Client: The target is a DUF2203 family protein from Chloroflexota: METRYFSVEEANELLADIEPLMERLLERRTKVVESRQQIYQLLAAGNSDFGGPAASELAQDFMVIERLARKIRSHGCIIKDLNNGLVDFLSKRDGREIYLCWRYGEPRVEFFHELHMGFKGRQHI

The starting nanobody, numbered sequentially along its chain: DVQLQASGGGSVQAGGSLRLSCVASQNINSMLNMGWYRQVPGSQRERVALINSQSPTIAGSVEGRFTISRDNAKNSIYLQMNNLKPEDSAVYYCRALKSLFYWGQGTQVTVSS

Folding the sequences together gives this model.
């Protein structure tokens, strides 16, 4: 299979689709973490009645996160760090492979980094 | 755990201005972003503005009228709302993203014609 490379322009065009998906994913992740905290609080209080609706809702939330992640990845990008909303696009710069880097909340793709580096090693395009 | 305190809402005549404030319990430099959302009863909450350490993003429906800013020294973000219209009436919520989304209590904005 031929490796797909993204230009800065192509990556920026995809953000119109990716950003709303990432927002929904991160919102659902917050809900999952809060649900886990409720379960821990019940266990700590010695309550043996785990709410059936809470467990079912948690399972549904994981399924939603997986679907949203699949949709984001279907554009050919990489979710580098889900907790921080980091997405990388494979690209080329001066004949070598690099990642164009976008973090949820940034208005556009403006950074890149070497394949072995991450967010902290990124540079302006 | 991040706590957010929103304020600055109120009643104003159409064409007027208001400035909303949101104070965070933690250093806002530790947030991936912060922003303002608004909700009219019976409708979904809609994004108004986002800001991170680098740049703001404003919703098209309020572009040119609303401005978001931040003050790191006061751990605060602001929403300056100019040329207010009756359709801007809503409860406005501050939101922060660190590892999770954190929401402030709403502040009511009412714009009369």

Consultant: All structures and binding effects here are model predictions, not experimental findings.

Client: What does N to W at position 33 do? In CDR1, this asparagine only grazes the target's Y104 and G105.

Consultant: The mutant scores far below the starting design, our reference for now. No reliable binding pose emerges, perhaps because tryptophan is too bulky to fit against that target loop.

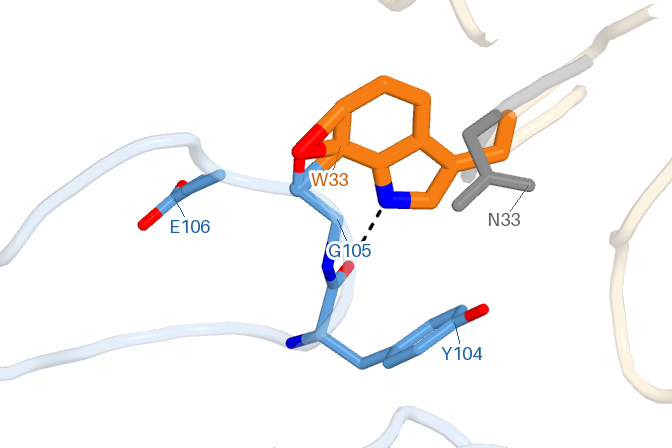
N to W at position 33 near target Y104, G105 and E106, with the old side chain gray, the new orange and target residues blue. Each close-up shows one of several predicted models, with close polar atoms joined by dashes; only those that persist from model to model count as bonds in the text.

Client: And R to L at position 95? This CDR3 arginine forms salt bridges with target E23 and E27 and hydrogen-bonds to Y104.

Consultant: That scores far below the reference, with no dependable pose. Leucine offers neither charge nor side-chain hydrogen bonds, so it probably leaves both glutamates without an important partner.

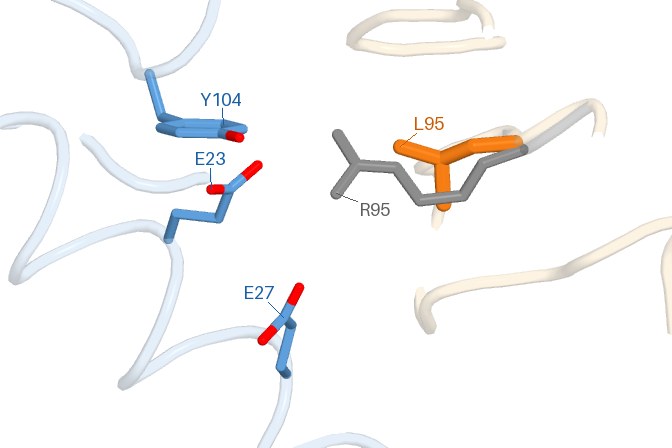
R to L at position 95, overlaid on the earlier pose, with target E23, E27 and Y104.

Client: In CDR2, L50 brushes the target's E19 and Y104. What about L to R at position 50?

Consultant: It scores far below the reference, and the model cannot place it confidently. A nearby glutamate might seem inviting, but arginine may crowd this spot or repel the binder's own R47.

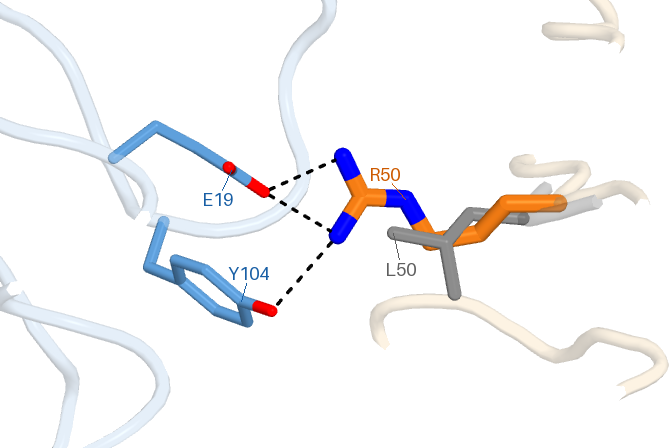
L to R at position 50, with target E19 and Y104.

Client: Next is L to Q at position 32, in CDR1, where leucine rests against target N84 and R103.

Consultant: This mutant scores far above the reference and replaces it. Glutamine keeps the R103 contact but loses N84, and binder S55 eases away from target P107. Those contacts don't explain the gain, though an amide may suit these polar surroundings better.

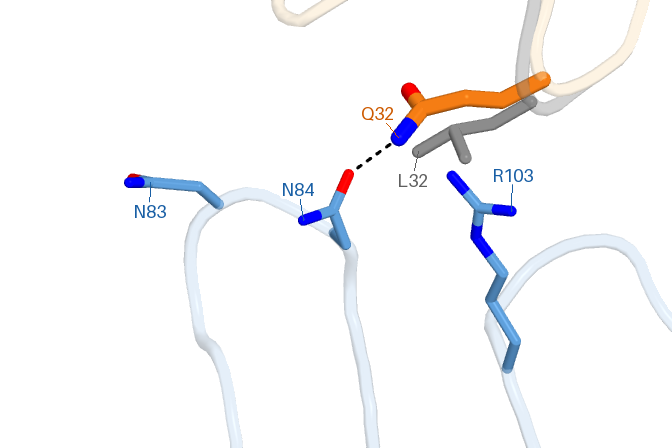
L to Q at position 32, with target N83, N84 and R103.

Client: How about L to F at position 97? That CDR3 leucine lies against the target's Y104.

Consultant: It scores above the reference, so F97 is carried forward alongside Q32. The ring reaches target L26 and N84 as well as Y104, probably filling the space more completely. Elsewhere, binder Q32 gains a hydrogen bond to the target's Y104 backbone, binder S99 gains one to N84, and binder N33 settles against G105.

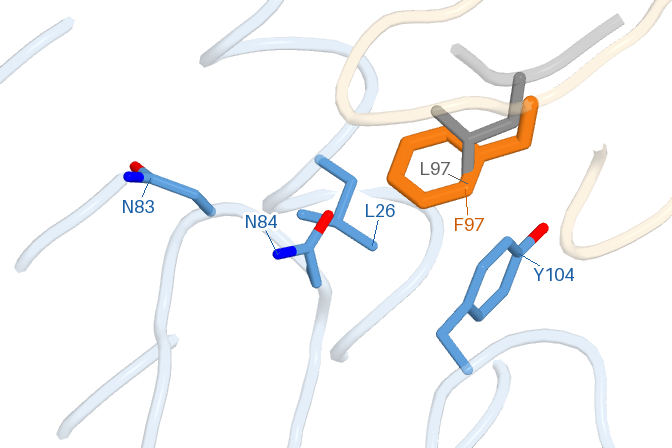
L to F at position 97, with target L26, N83, N84 and Y104.

Client: Then F to S at position 97, replacing the ring that touches target L26, N84 and Y104?

Consultant: The mutant scores far below the reference. Serine hardly reaches Y104, and the binder also loses Q32's packing on R103, R95's salt bridge to E27 and S99's bond to N84. Hydrophobic bulk here seems to support the surrounding contacts.

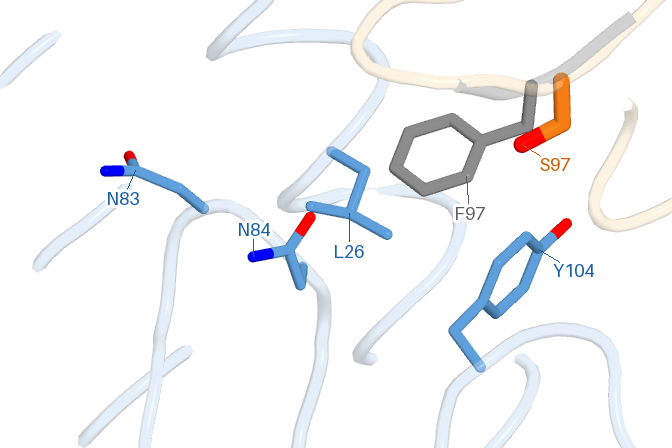
F to S at position 97, with target L26, N83, N84 and Y104.

Client: What of S to T at position 55? This CDR2 serine now just skims target P107 and R108.

Consultant: It scores about level with the reference, which stays. Threonine leans on P107, and binder N52 packs against target G105, but these additions apparently count for little.

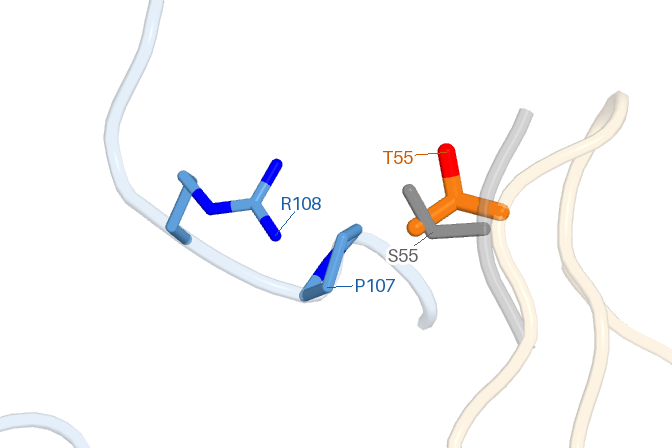
S to T at position 55, with target P107 and R108.

Client: In CDR3, S99 hydrogen-bonds to target N84 and, through its backbone, to R29. What follows from S to R at position 99?

Consultant: The mutant scores on a par with the reference and isn't kept. The backbone bond survives while the N84 bond goes, suggesting that the latter is dispensable.

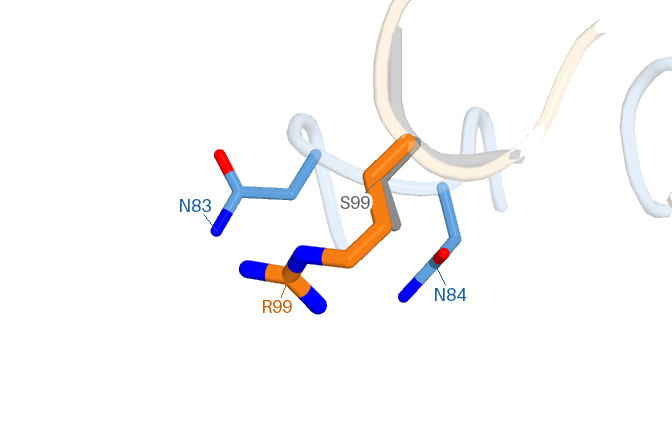
S to R at position 99, with target N83 and N84.

Client: And N to V at position 33, where asparagine currently sits against the target's G105?

Consultant: This one scores above the reference and takes over, adding V33 to the binder's Q32 and F97. Valine touches both Y104 and G105. A compact nonpolar side chain probably fits where tryptophan could not.

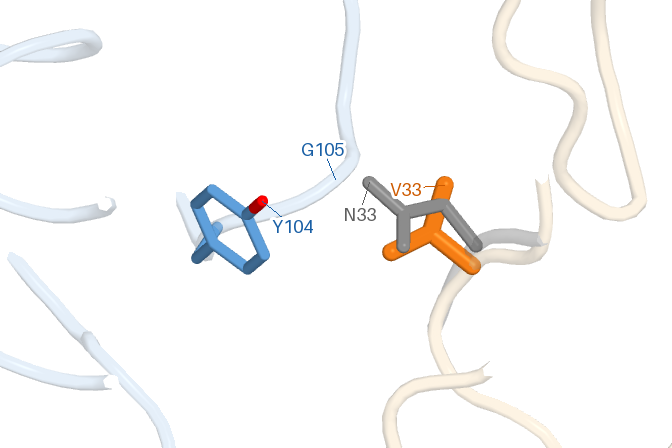
N to V at position 33, with target Y104 and G105.

Client: What about S to V at position 55, given serine's faint contact with target P107 and R108?

Consultant: It scores much the same as the reference, so serine stays. Like threonine, valine packs against P107, a contact that seems peripheral.

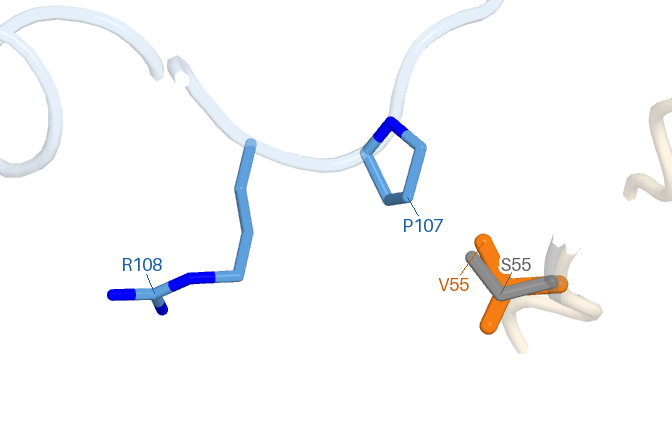
S to V at position 55, with target P107 and R108.

Client: In CDR2, Q54 rests on the target's F111. How does Q to M at position 54 fare?

Consultant: The mutant scores about even with the reference and is set aside. Methionine keeps the F111 contact, so either long, flexible side chain appears to serve.

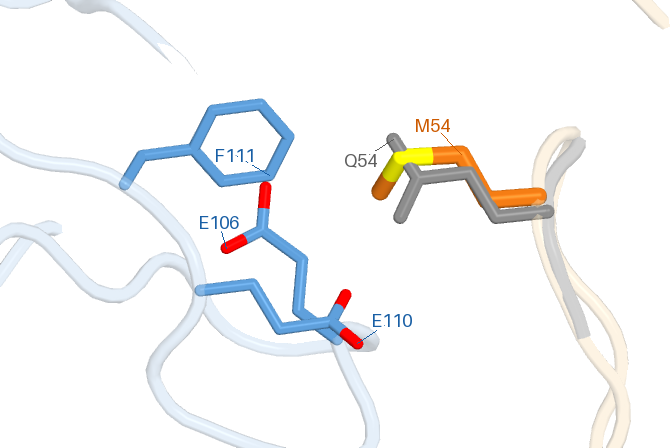
Q to M at position 54, with target E106, E110 and F111.

Client: What about R to L at position 95 on the present reference? Arginine still engages target E23, E27 and Y104.

Consultant: Again it scores far below the reference, without a trustworthy pose. The swaps adopted since apparently cannot make up for the missing salt bridges.

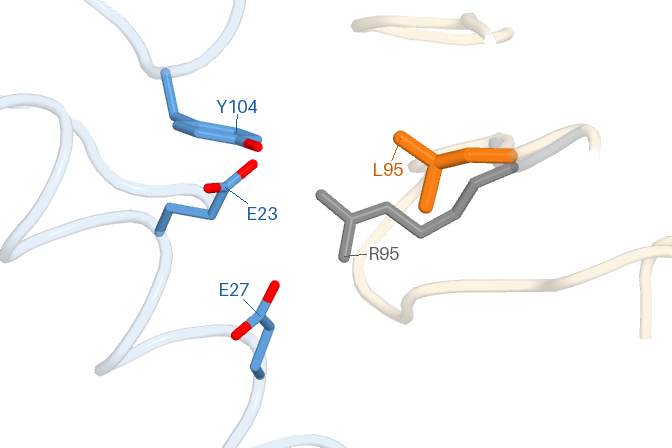
R to L at position 95, overlaid on the reference pose, with target E23, E27 and Y104.

Client: And S to T at position 99, where serine bonds to target R29 and N84?

Consultant: It scores level with the reference, which stands. Threonine retains a hydroxyl and both hydrogen bonds, and its extra methyl seems to add nothing.

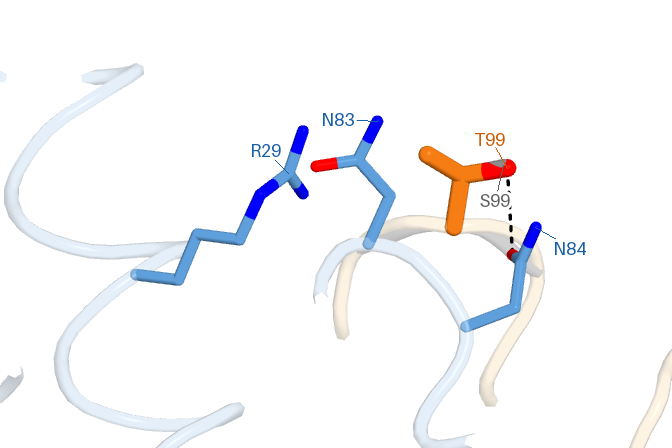
S to T at position 99, with target R29, N83 and N84.

Client: Next, F to E at position 97, where the ring lies among target L26, N84 and Y104.

Consultant: This mutant scores far below the reference, and no convincing pose is found. Glutamate probably pays heavily for burying a charge where leucine and phenylalanine can pack.

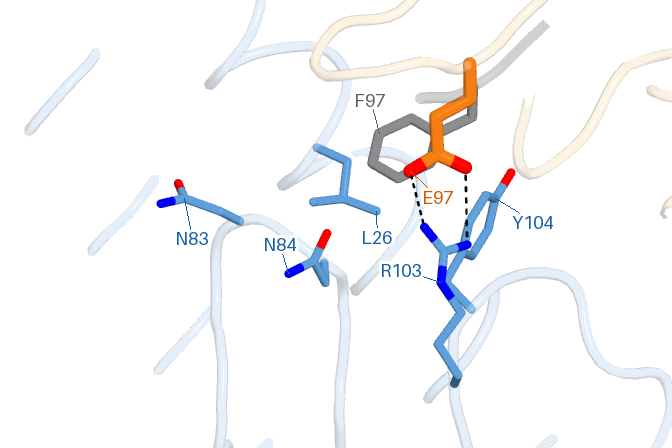
F to E at position 97, with target L26, N83, N84, R103 and Y104.

Client: How about R to K at position 95, replacing the arginine that holds target E23, E27 and Y104?

Consultant: It scores roughly equal to the reference, and arginine stays. Lysine preserves both salt bridges but drops the Y104 hydrogen bond. Set beside the leucine results, that points to positive charge as the main requirement.

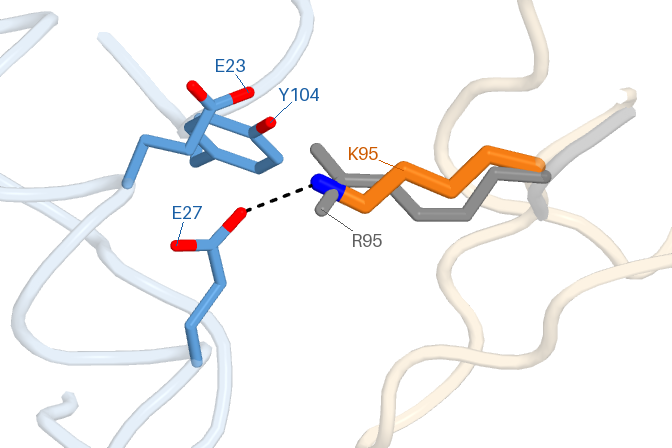
R to K at position 95, with target E23, E27 and Y104.

Client: And V to D at position 33 of the binder, where valine touches target Y104 and G105?

Consultant: The mutant scores below the reference. Aspartate keeps G105 but loses Y104, and its charge is probably a poor match for the tyrosine ring.

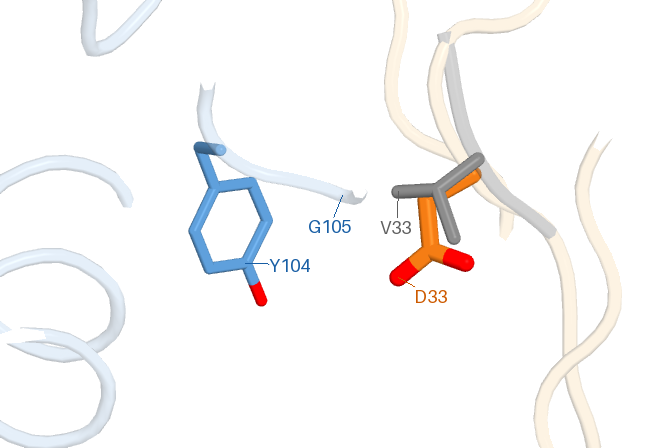
V to D at position 33, with target Y104 and G105.

Client: What does S to Y at position 99 do to serine's bonds with target R29 and N84?

Consultant: It scores about the same as the reference and isn't adopted. Tyrosine keeps the backbone bond, adds a side-chain bond to R29 and packs against R29 and N83, while losing the N84 bond. Side-chain contacts here seem to matter little.

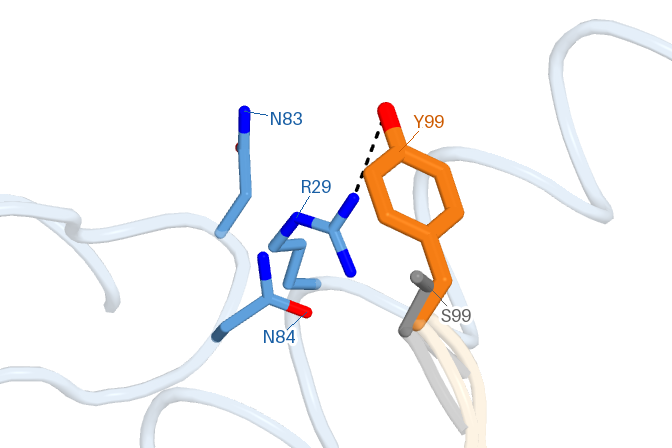
S to Y at position 99, with target R29, N83 and N84.

Client: Which design is best overall?

Consultant: The reference carrying Q32, V33 and F97. It scores far above the start, with a confidently predicted interface in which binder Q32 hydrogen-bonds to the backbones of target N84 and Y104.

Its sequence: DVQLQASGGGSVQAGGSLRLSCVASQNINSMQVMGWYRQVPGSQRERVALINSQSPTIAGSVEGRFTISRDNAKNSIYLQMNNLKPEDSAVYYCRAFKSLFYWGQGTQVTVSS

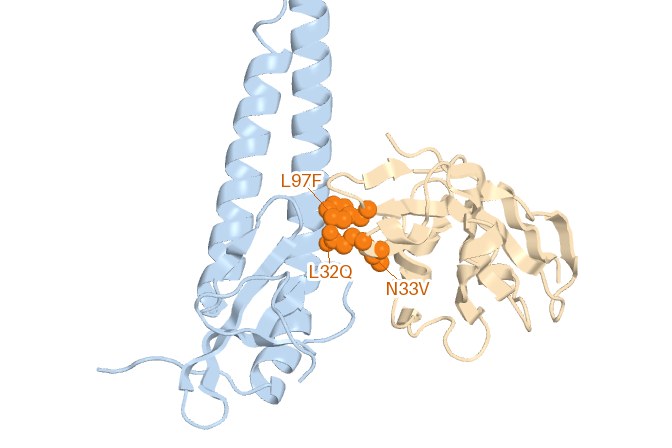
The final complex, with the target pale blue, the binder pale orange and side chains differing from the start as orange spheres.

Client: So what does this target want from a binder?

Consultant: The predictions favor a positive charge at binder position 95, arginine or lysine, facing the target's helical E23 and E27. Around the target's Y104 loop, they favor a large hydrophobic residue at 97, with phenylalanine ahead of leucine, a compact nonpolar one at 33, and glutamine over leucine at 32.

Other modelled contacts go untested by swaps. Binder Y37 bonds to target E23, R47 pairs with E19 and E23, and N52 bonds to the G105 backbone. Binder L100 covers target T30 and V33, while F101 covers L26, E27 and Y104.

Binder positions 54, 55 and 99 tolerate every swap tried, without clear gain. The predictions argue against losing the charge at 95, serine or glutamate at 97, tryptophan or aspartate at 33, and arginine at 50.